Scientist: The target is a response regulator from Bacteroidales, possibly just one domain of it, and the binder is a helical miniprotein of 77 residues.

Target sequence: MKILIVEDNMILSGMIEKWLQKAGCEVLTAIDEPGVRSILKKNEISLVLGDVRLPEGDGISLLEWMMRSKMEVPFIVMTDYACITDAVRAIKLGAKDYLQKPVHQE

Starting binder: SRELIKRGERILERLKRLRERAKKYDPELAAAVSAMYSILKFFIEEFKKGKLSDKEFERILSAFEEFADEVEEILNQ

The predicted pose of the binder on its target:
């Protein structure tokens, strides 16, 4: 089972990758939209996890691209931007879950 | 099997409690627990659909139990 992590926070993504590898999964990573597109084109991905706001996006741009491309890959959205409108849009576009990353206190 | 699904649901509840404990003291850890919670929910659904063998799912559950053990150890320091 191949899982794609879309995340530029190397501490968070590395922790998740470690445990998914122990679970028997192959983990691929990308930090930008061209990387995501390349991986999805070349691989059969079972789950996408991570921040789909890729550069200059409105918080769900990658998800919209996947839907327009008719990809039926499950995804779990994680973002550092918590907004009820974005969460509702992500779920309507087929996200399995919408998770808020750590809040910057300062 | 039903026993593996029940085990998975117990791990989900454990991760939910660990997430709440982590929120006030280590937001990065809380984010990781939240991600692992959602991923385990996905694996349970895939197992219920017959897309994972018992052996594959048992390996997943063991890895997630180990994750939960490590999180709890961190929080108990």

What is the site like?

Colleague: It is largely hydrophobic. Binder helix 2 lies across target I16, L20, L47, L49 and I76, while helix 3 covers target W19, K22 and A23. All structures and binding outcomes here come from computed models of the complex, not from measurements. Each design puts replacements into the parent, meaning the best binder so far, and residues are the binder's unless I assign them to the target.

Scientist: What is the expected affinity change for the design with P27K, S38T and R59V?

Colleague: A predicted decrease. The binder shifts, and K27 loses proline's contact with target P102. T38 still touches target I76, but the hydrogen bonds from position 38 to target D97 and from 59 to the target K22 backbone disappear. Any of these losses could contribute.

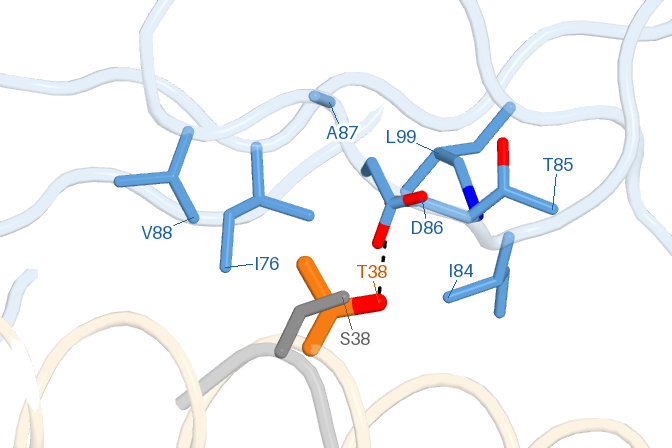
S38T is shown near target I76 and L99, with the old side chain gray, the new one orange and target residues blue. In every panel, a dashed line is a polar contact in that particular model; only those that persist from model to model count as bonds in the text.

Scientist: Tell me whether the E28I, I39V, R59Y design gains or loses affinity.

Colleague: Neither; predicted affinity is about the same. I28 packs against target L12 and M15, and Y59 keeps the backbone hydrogen bond, but the shorter V39 no longer reaches target L49. Gains and losses may cancel.

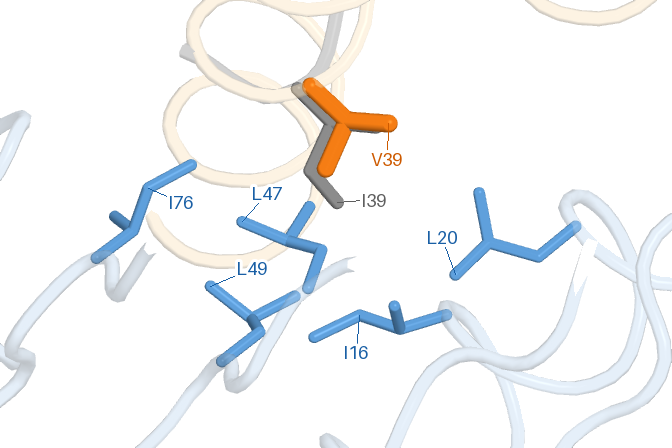
I39V is shown with target L20, L47 and L49.

Scientist: What happens to binding with P27S, E28N, A35G and F67R?

Colleague: It is predicted to deteriorate sharply, with no reliable pose to inspect. Glycine may loosen helix 2 where alanine meets target I16, and arginine puts a charge where an aromatic ring meets target W19.

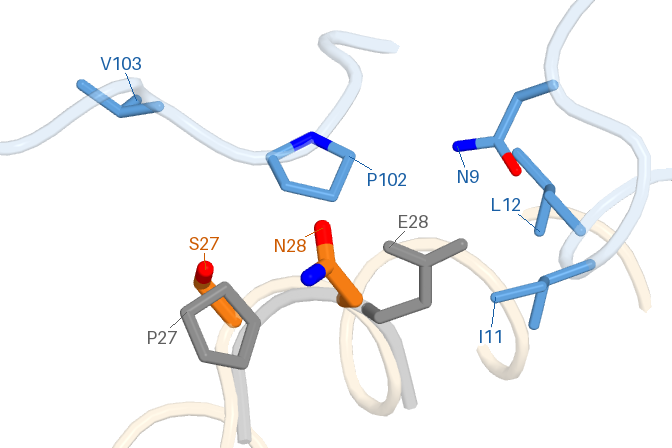
E28N and P27S are overlaid on the parent's pose near target I11, L12 and P102.

Scientist: What affinity change is expected from E28I, F42W and E66M?

Colleague: A predicted increase, so this becomes the parent. W42 keeps phenylalanine's contacts with target L47 and P74, and its larger ring also reaches target M1 and S46. I28 rests on target L12 and M15, whereas glutamate only grazed the surface. M66 stays against target W19 but gives up the salt bridge to target K22, while K41 gains one to target D97. Broader nonpolar coverage plausibly helps, though no single replacement can take the credit.

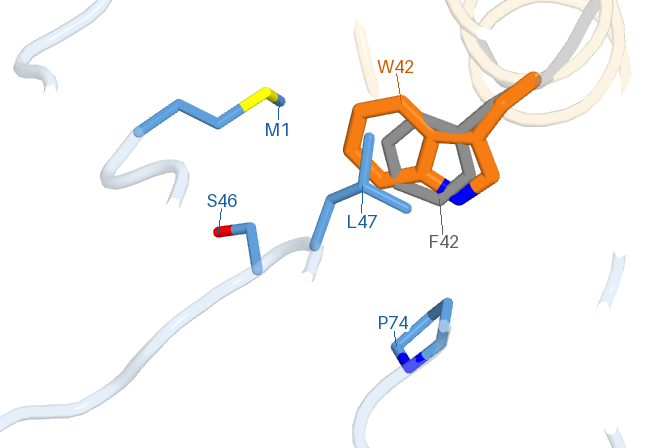
F42W is shown with target M1, S46, L47 and P74.

Scientist: Does adding P27K, F43Y, A63N and E70R gain or lose affinity?

Colleague: It loses a great deal of predicted affinity, and the binder sits differently. Y43 hydrogen-bonds to the target S46 backbone instead of packing against target M1 and C25. N63 moves to target M1, and R70 lacks glutamate's salt bridge to target K18. That charge reversal may disfavor the old pose.

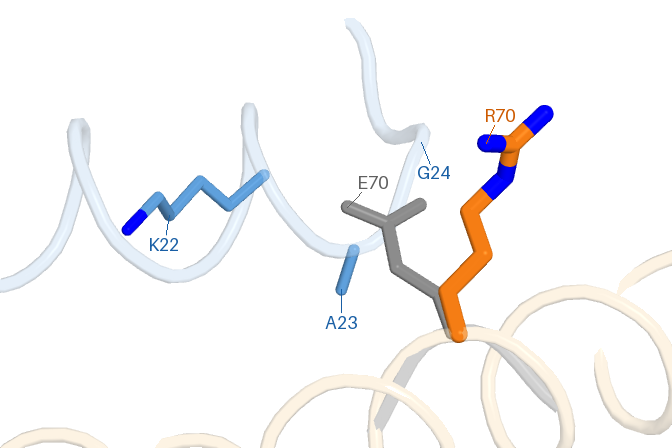
E70R is shown near target K22, A23 and G24, with the parent overlaid on the new pose.

Scientist: What happens when the binder carries A31V, A35G, L52E and E70L?

Colleague: Modelled binding gets much weaker. V31 reaches more of the target, but G35 loses alanine's packing against target I16 and L49, and L70 cannot pair with target K18. The bridge from K41 to target D97 also goes. These losses apparently outweigh valine's added contacts.

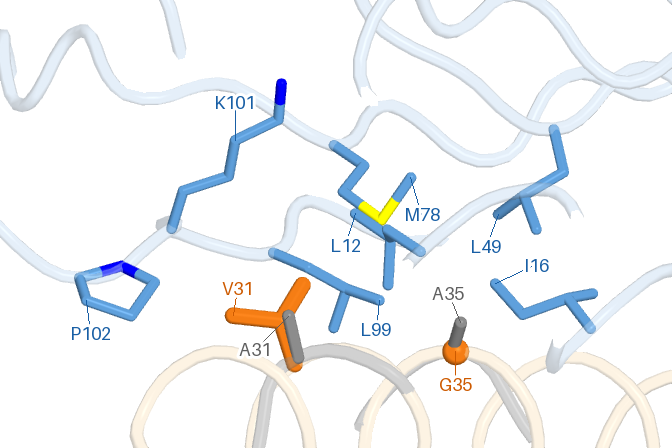
A31V and A35G are shown with target L12, I16, M78 and P102.

Scientist: What change do you expect for P27Y, A31Y, F43L and R59Y?

Colleague: A decrease in computed affinity. Y27 adds target H104 and Y31 hydrogen-bonds to target E7, but L43 loses target C25, I39 loses target L47, and K41 loses its salt bridge. Added bulk at one end of helix 2 may disturb the fit farther along.

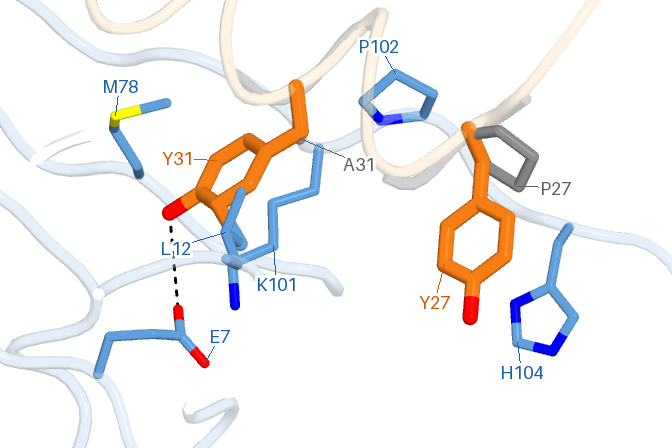
A31Y and P27Y are shown with target E7, P102 and H104.

Scientist: Is affinity gained or lost with A32I, I39Q, R59E and A63R?

Colleague: The prediction is a heavy loss, without a trustworthy pose. In the parent, I39 lies against target L20 and L47. Burying a polar amide among leucines could be costly, as could crowding the places that A32 and A63 occupy.

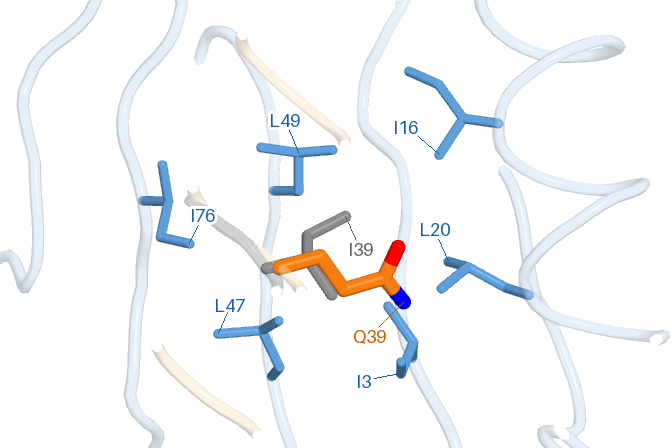
I39Q is overlaid on the parent's pose near target L20, L47 and L49.

Scientist: How does binding respond to I28Q, K41P, R59V and F67E?

Colleague: It is predicted to fall steeply. The binder shifts, Q28 trades target L12 and M15 for target I11, and both positions 38 and 41 lose their bonds to target D97. Proline probably distorts helix 2, and a new salt bridge from E67 to target K22 does not rescue the design.

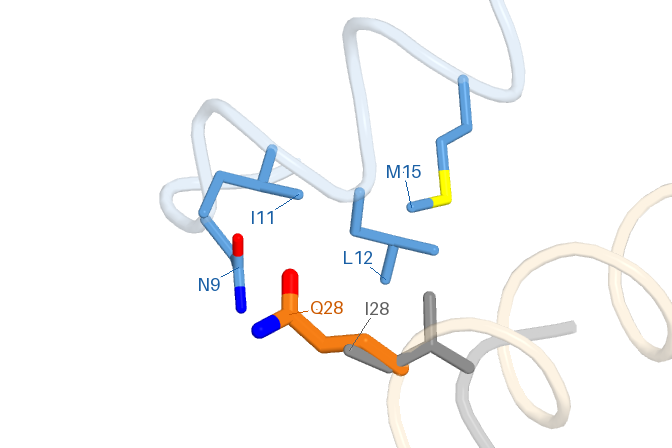
I28Q is shown with target I11, L12 and M15.

Scientist: What is the expected effect of A35S, F43W and F67N?

Colleague: Lower predicted affinity. W43 adds target I3 and L20, and N67 hydrogen-bonds to the target W19 backbone. However, S35 loses target L49, and K41 and R59 lose their polar links. Serine and asparagine may suit these nonpolar surroundings poorly.

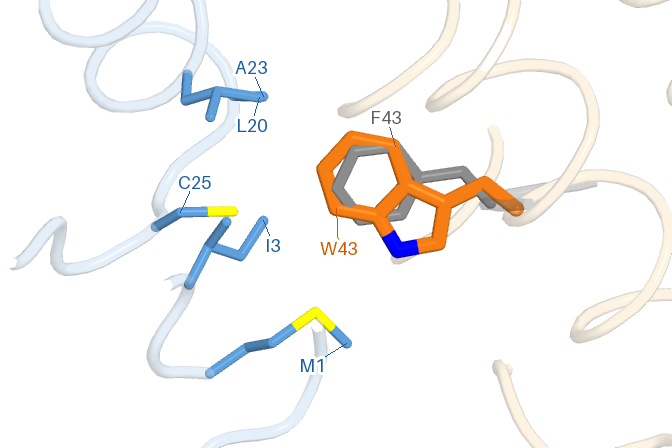
F43W is shown with target M1, I3, L20 and C25.

Scientist: Tell me whether L29V, A35F, I39W and K41N raise or lower affinity.

Colleague: They lower it greatly in the prediction, and no dependable pose emerges. The parent's A35 and I39 already meet the target's hydrophobic center, so large aromatic rings probably overfill the space despite their matching chemistry.

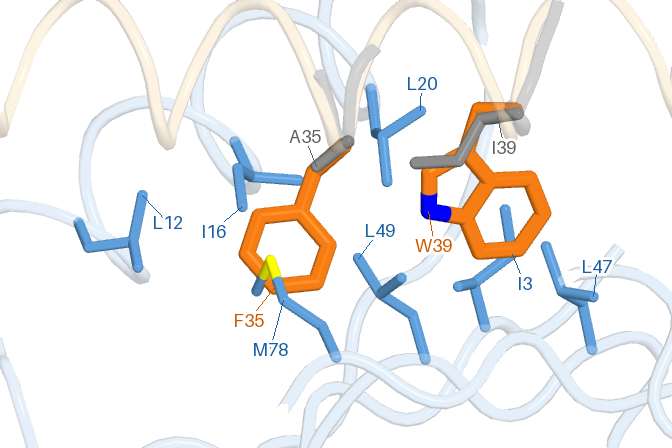
I39W and A35F are overlaid on the parent's pose near target I16, L20, L47 and L49.

Scientist: What happens to binding with P27F, A31V, I39L and R59H?

Colleague: It is expected to stay about level. L39 keeps target L20 and swaps target L47 for L49. F27 still meets target P102, which V31 now also touches, and H59 preserves the hydrogen bond to target K22. These positions seem to tolerate replacements that do similar jobs.

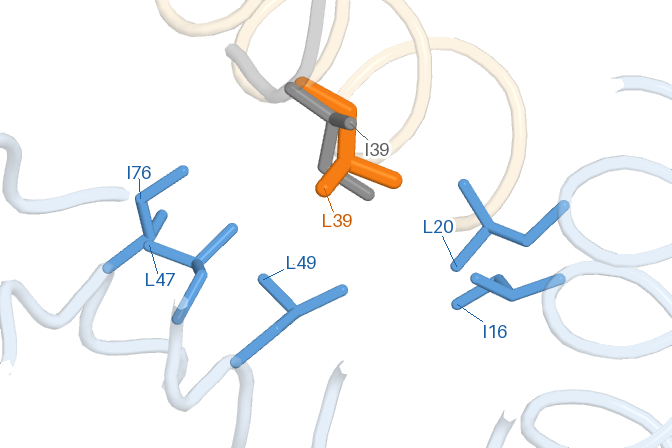
I39L is shown with target L20, L47 and L49.

Scientist: What affinity change should A32N, A35R, K41R and F43Y bring?

Colleague: A large predicted decrease, with the binder's placement uncertain. R35 is a reasonable suspect, since it would force a long, charged side chain into the space where alanine meets target I16 and L49.

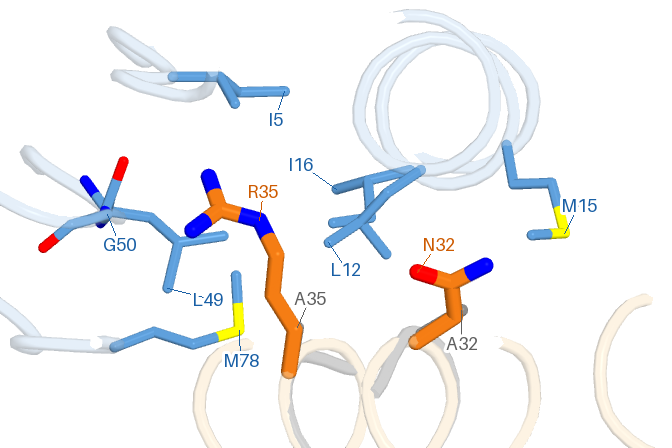
A35R and A32N are overlaid on the parent's pose near target M15, I16 and L49.

Scientist: Does the R19Y, P27A, S34Q, R59Q design gain or lose affinity?

Colleague: It gains predicted affinity and becomes the parent. Serine 34 only brushed target L99, but the longer Q34 packs against it and hydrogen-bonds to the target Q100 backbone. A27 meets target V103 and H104 instead of P102, which Y19 just grazes. Q59 keeps the bond to the target K22 backbone, so that bond needs no positive charge. The new contacts along the target's loop may explain the gain, but the replacements are not separated.

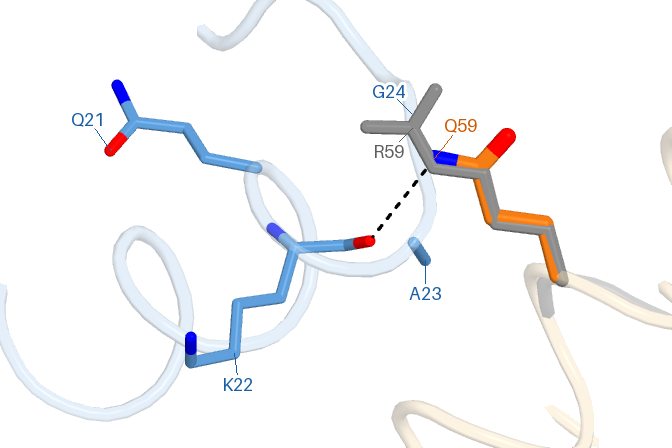
R59Q is shown with target K22, A23 and G24.

Scientist: What happens when that parent takes A27S, Q34S and I39V?

Colleague: Predicted binding weakens. Neither serine holds a steady contact, so their links to target L99, Q100, V103 and H104 vanish, and V39 loses target L20. This fits a useful role for the loop contacts, although valine may share the blame.

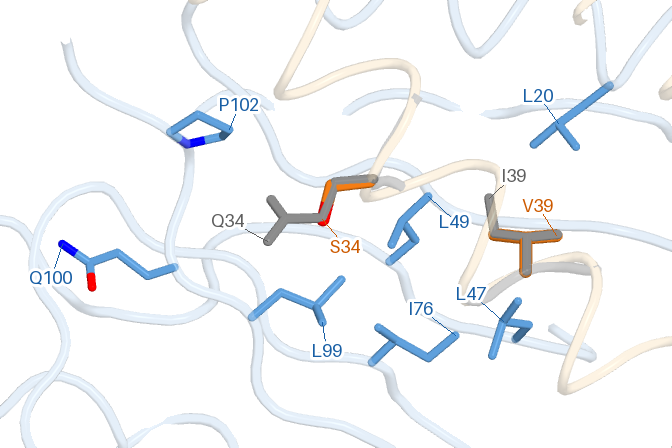
I39V and Q34S are shown with target L20, L49, L99 and Q100.

Scientist: What is the expected change for binder replacements L12A, Y19R, W42F and M66E?

Colleague: A decrease in modelled affinity. F42 falls short of target M1 and S46, and Q34 and K41 lose their polar bonds, although E66 regains the bridge to target K22. Neither A12 nor R19 steadily touches the target, so any effect of theirs may be indirect.

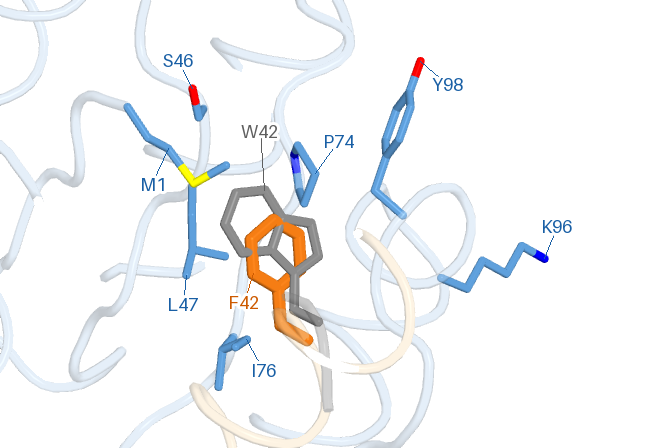
W42F is shown with target M1, S46, L47 and P74.

Scientist: Is affinity gained or lost with I28Q, A35M and I60Y?

Colleague: Lost, according to the prediction. Q28 hydrogen-bonds to target N9 but leaves target L12. M35 adds target L12 and L49, and Y60 adds target C25. Meanwhile S38 loses its bond to target D97 and I39 loses target L47, so the larger side chains may keep their neighbors from seating well.

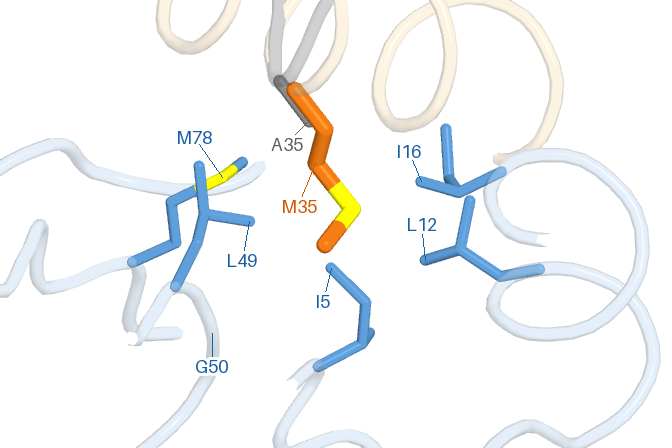
A35M is shown with target L12, I16, L49 and M78.

Scientist: How does binding fare with L29V, A32T, L52I and A63R?

Colleague: It is predicted to deteriorate badly. V29 and T32 keep similar contacts with target M15, and I52 settles against target M1. R63 takes over the hydrogen bond to the target K22 backbone, while Q59 loses its contacts there. Crowding is possible, but the contacts do not explain so large a drop.

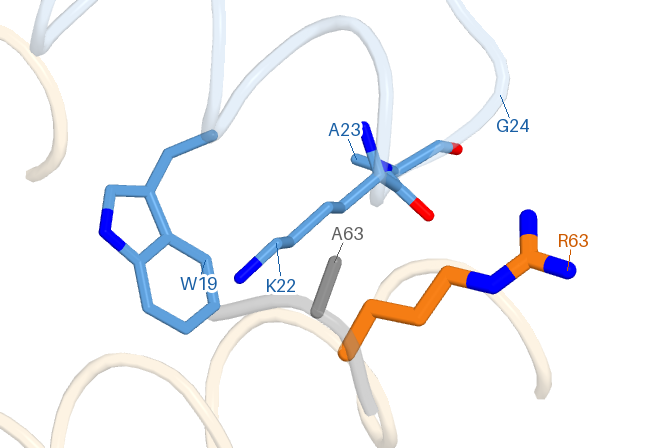
A63R is shown with target W19, K22 and A23.

Scientist: What affinity change is expected for A31S, Q34S, W42F and Q59K?

Colleague: A predicted decrease. F42 again gives up target M1 and S46, and S31 trades target P102 for K101. S34 and K59 lack the glutamines' hydrogen bonds to the target backbone at Q100 and K22. Both packing and polar losses probably matter.

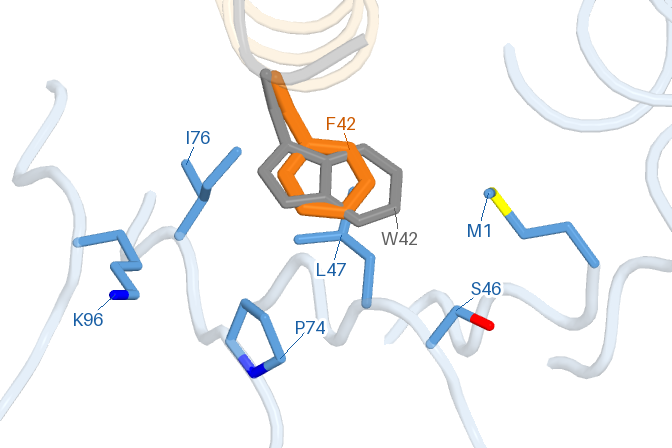
W42F is shown near target M1, S46, P74 and K96.

Scientist: Which design is best overall?

Colleague: The predictions favor the one carrying E28I, F42W and E66M together with R19Y, P27A, S34Q and R59Q, and its interface is modelled with confidence.

Final binder: SRELIKRGERILERLKRLYERAKKYDAILAAAVQAMYSILKWFIEEFKKGKLSDKEFEQILSAFEMFADEVEEILNQ

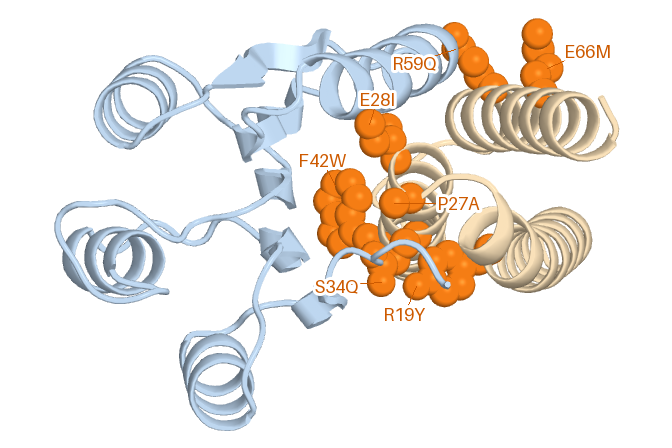
The final complex shows the target in pale blue and the binder in pale orange, with side chains changed from the start as orange spheres.

Scientist: What does this target want from a binder?

Colleague: Since the replacements come in groups, individual preferences are inferences. The predictions favor a closely fitted hydrophobic center on helix 2, with a small A35 against target I16 and M78, and a medium aliphatic residue at 39 against target L20, L47 and L49. On either side they favor I28 on target I11 and L12, a broad W42 spanning target M1, S46, L47 and P74, and F43 beside target C25. On helix 3, nonpolar M66 and F67 cover target W19.

Around that center, the favored polar links run from Q34 and Q59 to the target backbone, from S38 and K41 to target D97, and from E70 to target K18.

The predictions argue against replacing A35, enlarging A32 or A63, putting polar residues at 39 or 67, fitting tryptophan at 39, or placing proline in the middle of helix 2. Extra contacts alone do not ensure better predicted binding, so check what each replacement costs its neighbors.